Client: The target is a bacterial coiled coil domain-containing protein: MTNREAYKQKLEAELEIVEAKIAQLRAAAKSKSADAHVEYNRRLEQLEEKLDAAKARLSEIGDATEETWEGMKAGAESAWASISESVKEAFADSPEAPKH

The starting antibody Fv, numbered sequentially along each chain, is: VH: EVQLVESGGGLVQPGGSLRLSCAASEFTSSYYGMSWVRQAPGKGLEWVSVIGFVGKTYYADSVKGRFTISRDSSKNTLYLQMNSLRAEDTAVYYCAREKSFPYLAYWGQGTLVTVSS VL: DIQMTQPPSPLFASVGDRVTITCRASQSILYYLAWYQQKPGKAPKLLIYKASKLQSGVPSRFSGSGSETEFTLTISSLQPDDFATYYCQQVDEYPWTFGQGTKVEIK

Computed backbone of the complex, before any changes:
Amino acid sequence: MTNREAYKQKLEAELEIVEAKIAQLRAAAKSKSADAHVEYNRRLEQLEEKLDAAKARLSEIGDATEETWEGMKAGAESAWASISESVKEAFADSPEAPKH
Amino acid sequence: EVQLVESGGGLVQPGGSLRLSCAASEFTSSYYGMSWVRQAPGKGLEWVSVIGFVGKTYYADSVKGRFTISRDSSKNTLYLQMNSLRAEDTAVYYCAREKSFPYLAYWGQGTLVTVSS
Amino acid sequence: DIQMTQPPSPLFASVGDRVTITCRASQSILYYLAWYQQKPGKAPKLLIYKASKLQSGVPSRFSGSGSETEFTLTISSLQPDDFATYYCQQVDEYPWTFGQGTKVEIK
Repeated sequence: MTNREAYKQKLEAELEIVEAKIAQLRAAAKSKSADAHVEYNRRLEQLEEKLDAAKARLSEIGDATEETWEGMKAGAESAWASISESVKEAFADSPEAPKH
Repeated sequence: EVQLVESGGGLVQPGGSLRLSCAASEFTSSYYGMSWVRQAPGKGLEWVSVIGFVGKTYYADSVKGRFTISRDSSKNTLYLQMNSLRAEDTAVYYCAREKSFPYLAYWGQGTLVTVSS
Repeated sequence: DIQMTQPPSPLFASVGDRVTITCRASQSILYYLAWYQQKPGKAPKLLIYKASKLQSGVPSRFSGSGSETEFTLTISSLQPDDFATYYCQQVDEYPWTFGQGTKVEIK
């Protein structure tokens, strides 16, 4: 297993966790009144856009060579940080919600 | 530019098996959700199966337990193993790739499976 | 399973008409709906995703609207290339399901 492959596997595992959180949010959205759906749909769409961007960054690393892939890490890490923030925001249902 | 080419269709008897292949090019298939969608002659579209970004699989109830979706990243190829085939499985089978999960933006031309005595 | 219901085929129309095709889900699917176009002997083509977002390369005369249980595909001015069958698909819950299709035919 190359260093590129190991890095991709790490991020793939984390994206699976994010997909599970999206499923949680969709289920939570459906338990609410139709008026609440607008705000939940906005949160879902934002999170899904960030997930798509992160997947695109991983696909670029997967298509890269062992000589070029490390230049793509900063973009992938930025996309992952953006997802992490969006997850926190999407699940912020009270003033006391966890920050992380 | 993204290309998907299905193969492995043909005539098979009820109870038989076939394995469909979908050769992918211009992208690495293990980084995208990919689906099989079928269409019986003169009928509408029916989603059959998906393998997700990290390898989770899901199936339509009509094929669950009989069909298995898989991929081989070393060959950049998606498979559909179809066992215990029935006449109602007769259809054109399309391989499709997500643009972004789960929306299917890229499709092959299809391969015909005919299940008949 | 979520059932997706479209108007019966065919829907007759003339070039230049404003065409609307509805799709109704048996339960809320939020915005998890796609529209596809299919011509005889060809694979489906994605037109609209997330209920209202236009896929790259699709003409701007196509638009999608709606949420929850009622969705609409609109062709603002029908062109000769638009005579085809249109499918909605929900992608909210497994199994993902398509509507039965609505064929737009020349009047």

Consultant: All structures and binding effects here are computed predictions, not laboratory measurements.

Client: Light Y31 touches target N41, L44 and E45, hydrogen-bonding to E48 and E45's backbone. If built, would light Y31K outbind the starting design?

Consultant: Probably not; it would fall far short. No reliable pose emerges, so contacts cannot explain why.

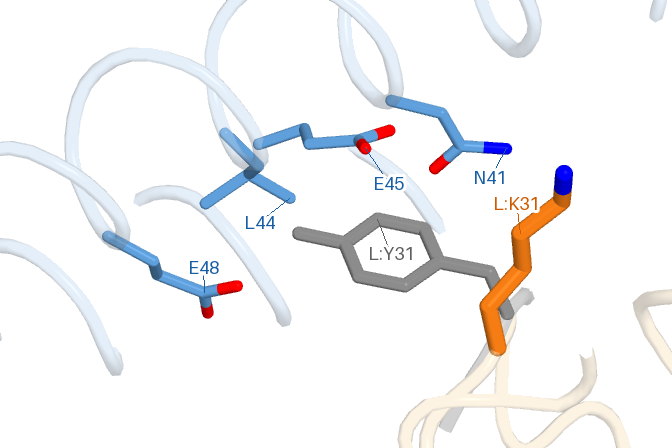
Light Y31K, old side chain gray and new orange, with target N41, L44, E45 and E48 in blue. Only one of the repeated predictions is pictured each time, with dashes for its possible hydrogen bonds; only those that persist from model to model count as bonds in the text.

Client: Heavy Y32 grazes target S59, and heavy P102 has no stable contact. With heavy Y32Q and P102Y, is binding predicted to drop?

Consultant: No, it's predicted to rise, making this the working design. Heavy Y102 hydrogen-bonds to target R26, while heavy Q32 finds no steady partner. Neither mutation can be credited alone.

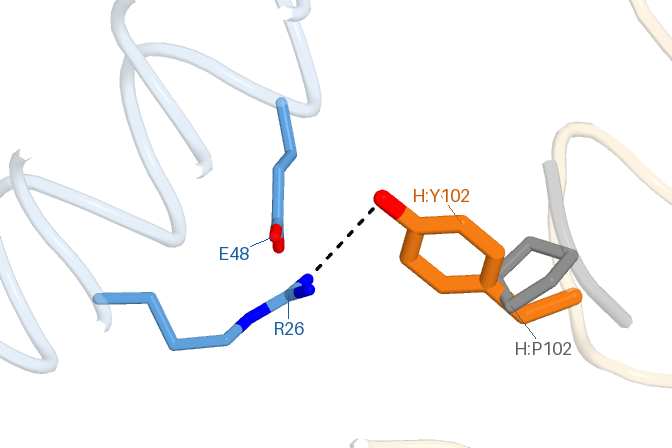
Heavy P102Y with target R26 and E48.

Client: Heavy F101 touches target E48 and D52; light Y32 touches target R26 and hydrogen-bonds to E48. Would heavy F101Y plus light Y32Q compromise the hold?

Consultant: Yes, the predicted hold weakens. Heavy Y101 bonds to target E48's backbone, but light Q32 only brushes target R26 and N41. Lost aromatic packing may be responsible.

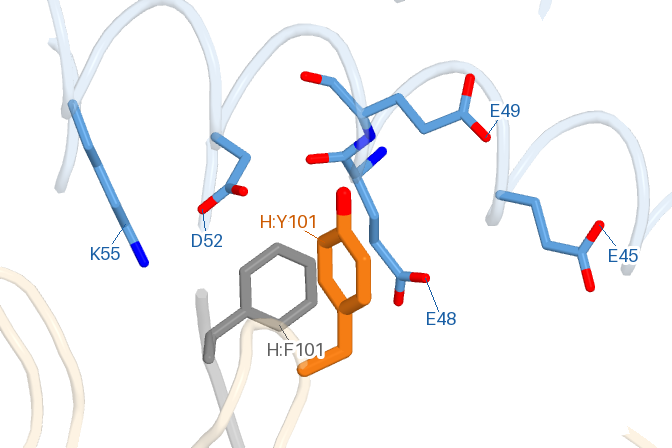
Heavy F101Y with target E48 and D52.

Client: Light D92 forms salt bridges with target R26 and K30. What does light D92S do to affinity?

Consultant: It raises predicted affinity and joins the working design. Serine hydrogen-bonds to target K30. A neutral group apparently suffices, though the contacts don't explain why surrendering salt bridges helps.

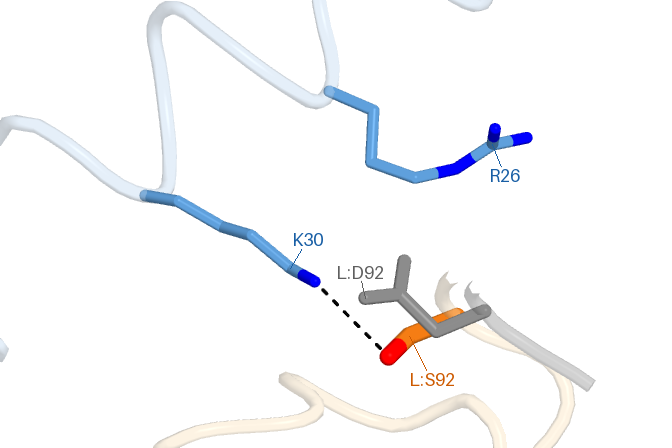
Light D92S with target R26 and K30.

Client: Heavy F53 rests against target L15, E19 and K55. What's the binding outcome of heavy F53Y?

Consultant: No meaningful shift is predicted, so phenylalanine stays. Tyrosine still meets target L15 and E19, suggesting the shared ring does the work.

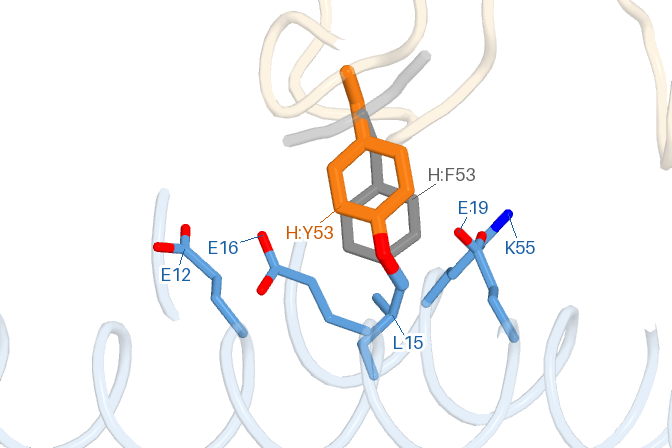
Heavy F53Y with target L15, E19 and K55.

Client: Light Y31 still engages target N41, L44, E45 and E48. Would a light Y31L variant beat the working design?

Consultant: Probably not; they're predicted to be even, and tyrosine stays. Leucine touches only target N41, while heavy Y102 picks up target E48 and light Y32 picks up target L44, perhaps compensating.

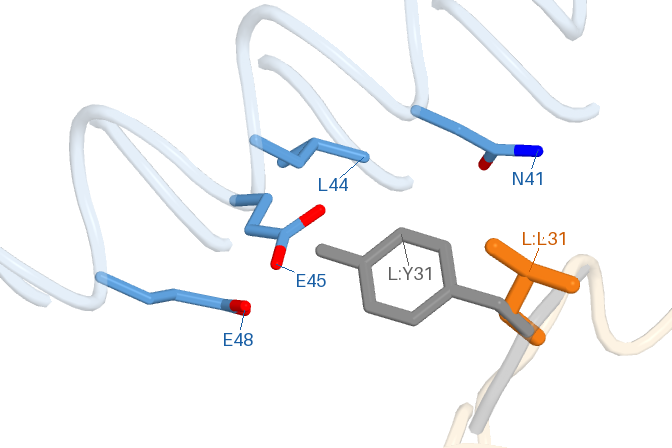
Light Y31L with target N41, L44, E45 and E48.

Client: Heavy F53 touches target L15, E19 and K55; heavy Y102 bonds to target R26. Assume heavy F53Y and Y102P are introduced. Is binding predicted to drop?

Consultant: No, it's predicted to stay level, and neither is kept. Heavy Y53 touches target E19 and bonds to E16's backbone; proline loses target R26. Since heavy F53Y alone is neutral, heavy Y102 looks dispensable, hinting that heavy Y32Q contributes to the earlier gain.

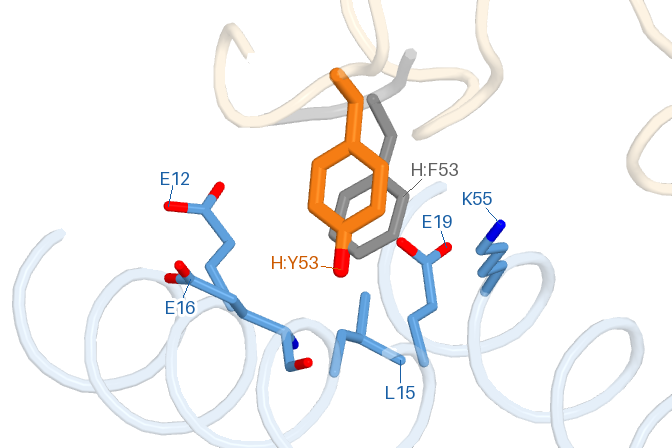
Heavy F53Y with target E16 and E19.

Client: Heavy F101 now lies against target E48 and L51. Would heavy F101Y alone loosen the hold?

Consultant: Unlikely; the modelled hold is unchanged, as is the working design. Tyrosine retains contact with target E48. This points toward light Y32Q as the cause of that pair's loss.

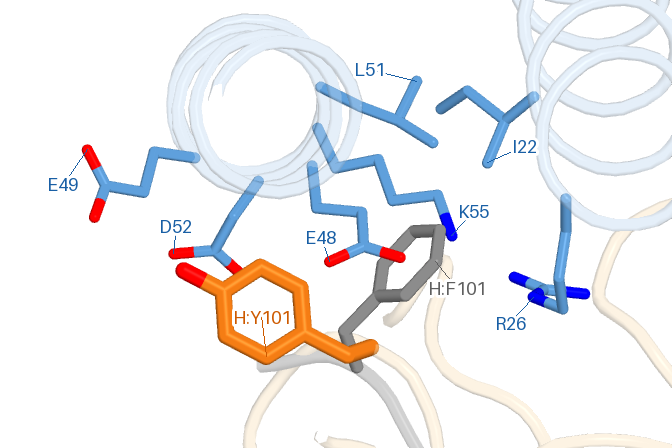
Heavy F101Y with target E48 and L51.

Client: Light Y32 packs against and hydrogen-bonds to target R26 and E48. What does light Y32R do to affinity?

Consultant: It lowers predicted affinity sharply. Arginine forms a salt bridge with target E48, but light L30 and Y31 lose packing against target K30, H37 and N41. Like glutamine, it probably cannot replace a ring that supports this loop's fit.

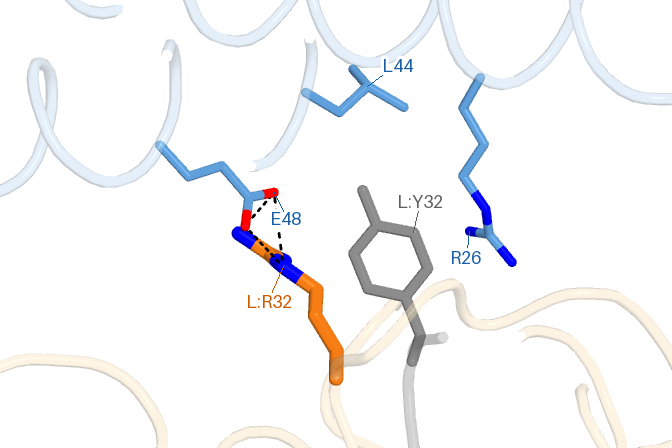
Light Y32R with target R26, L44 and E48.

Client: Heavy G33 and K56 make no lasting target contact. What comes of heavy G33D with K56P?

Consultant: No real change in computed binding, so neither carries forward. Proline remains unengaged, and aspartate approaches the likewise negative target E19, apparently at little net cost.

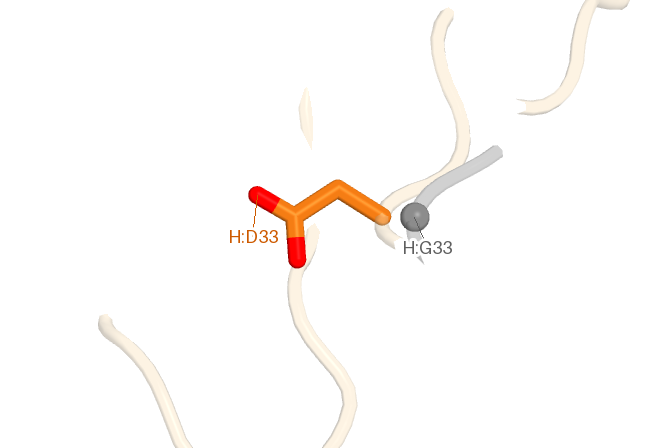
Heavy G33D, with no target residue near enough to draw.

Client: Heavy Y31 bonds to target E12 and touches K55, L58 and S59; heavy V54 touches target E16. Would heavy Y31G with V54F outbind the working design?

Consultant: Probably not; a tie is predicted, and neither is adopted. Glycine loses those contacts, while phenylalanine spreads across target E12, L15, E16, E19 and K55. One ring may offset the loss of the other.

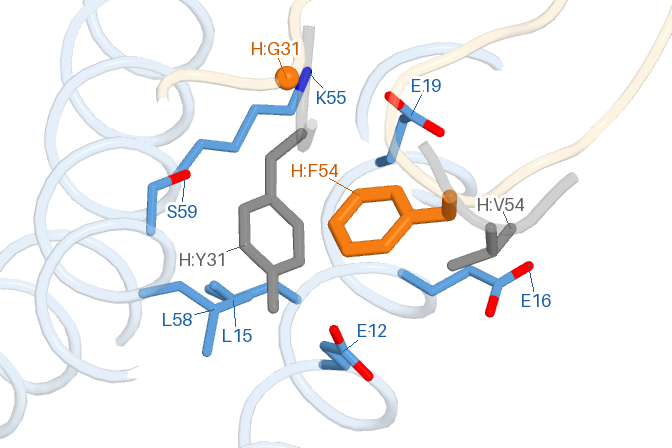
Heavy V54F and Y31G with target E12, L15, E16, K55 and S59.

Client: Suppose heavy F101T replaces the ring touching target E48 and L51. Is binding expected to fall?

Consultant: No, it's expected to rise, and this becomes the working design. Threonine hydrogen-bonds to target D52 and K55, and its backbone also bonds to D52. Heavy Q32 gains a bond to target K55, and heavy S29 reaches target G62 and D63. A small, neutral, polar residue seems to suit this charged patch better than either ring.

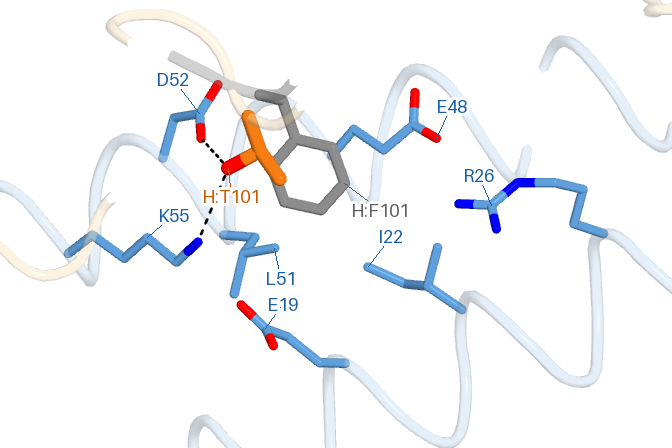
Heavy F101T with target E48, L51, D52 and K55.

Client: Light Y31 spans target N41, L44, E45 and E48. Would light Y31W compromise the hold?

Consultant: Yes, a weaker hold is predicted. Tryptophan settles against target H37, V38 and N41 instead. Given leucine's tie and lysine's steep loss, this site seems to prefer uncharged residues no bulkier than tyrosine.

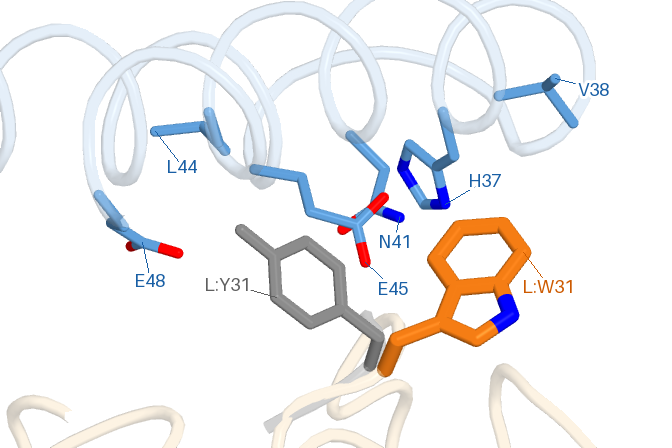
Light Y31W with target H37, V38 and N41.

Client: Heavy F27 has no steady target partner; heavy T101 bonds to target D52 and K55. What do heavy F27N and T101D do to affinity?

Consultant: They lower computed affinity. Asparagine stays unengaged. Aspartate forms a salt bridge with target K55 but sits near its acidic E19 and D52, while heavy Q32 and S100 lose hydrogen bonds. Repulsion is plausible, though heavy F27N could contribute.

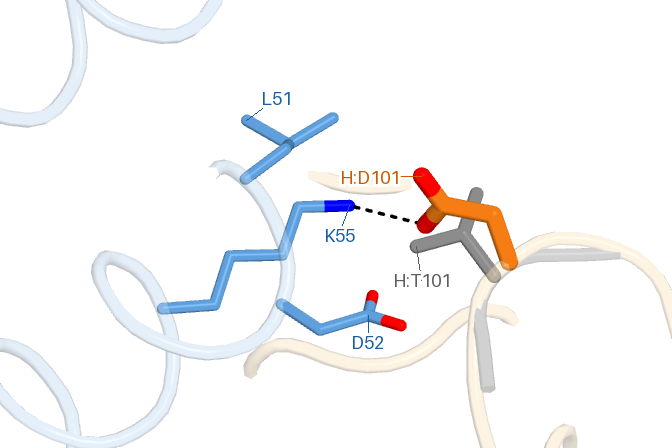
Heavy T101D with target L51, D52 and K55.

Client: Heavy Q32 bonds to target D52 and K55; heavy F53 touches target E12, L15, E19 and K55. What's the outcome of heavy Q32P with F53Y?

Consultant: A predicted reduction in binding. Proline loses glutamine's bonds, tyrosine retains only target L15, and heavy S29 and Y31 lose backbone bonds. With heavy F53Y neutral earlier, proline is the likelier cause, perhaps by distorting the loop.

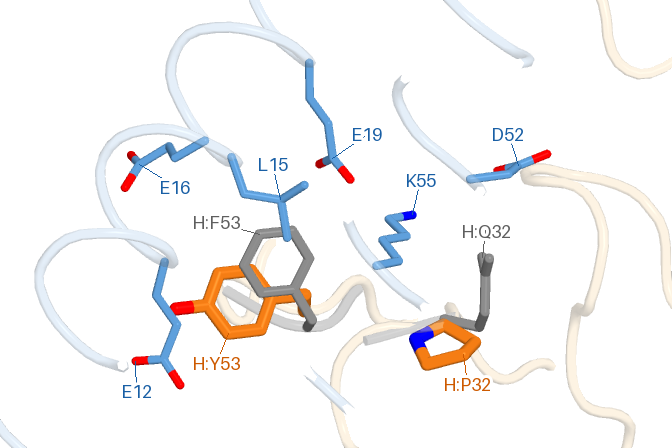
Heavy F53Y and Q32P with target L15, D52 and K55.

Client: Which design is best overall?

Consultant: The one carrying heavy Y32Q, F101T and P102Y with light D92S, predicted to bind far better than the start: VH: EVQLVESGGGLVQPGGSLRLSCAASEFTSSYQGMSWVRQAPGKGLEWVSVIGFVGKTYYADSVKGRFTISRDSSKNTLYLQMNSLRAEDTAVYYCAREKSTYYLAYWGQGTLVTVSS VL: DIQMTQPPSPLFASVGDRVTITCRASQSILYYLAWYQQKPGKAPKLLIYKASKLQSGVPSRFSGSGSETEFTLTISSLQPDDFATYYCQQVSEYPWTFGQGTKVEIK

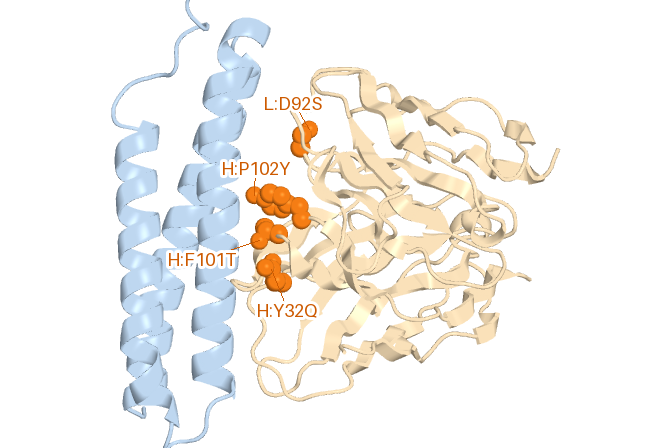
The final complex, target pale blue and binder pale orange, with mutated side chains as orange spheres.

Client: What does this target want from a binder?

Consultant: The predictions favor neutral hydrogen-bonding groups against its charged helices: glutamine at heavy 32 and threonine at heavy 101 for target D52 and K55, and serine at light 92 for target K30. They also favor tyrosine at light 32 against target R26 and E48, tyrosine or leucine at light 31 near target N41, and either phenylalanine or tyrosine at heavy 53 over target L15 and E19. Heavy 102 appears more forgiving.

They argue against positive charges at light 31 and 32, despite nearby target glutamates, and against tryptophan at light 31. Paired mutations also warn, less certainly, against glutamine at light 32, aspartate at heavy 101 and proline at heavy 32.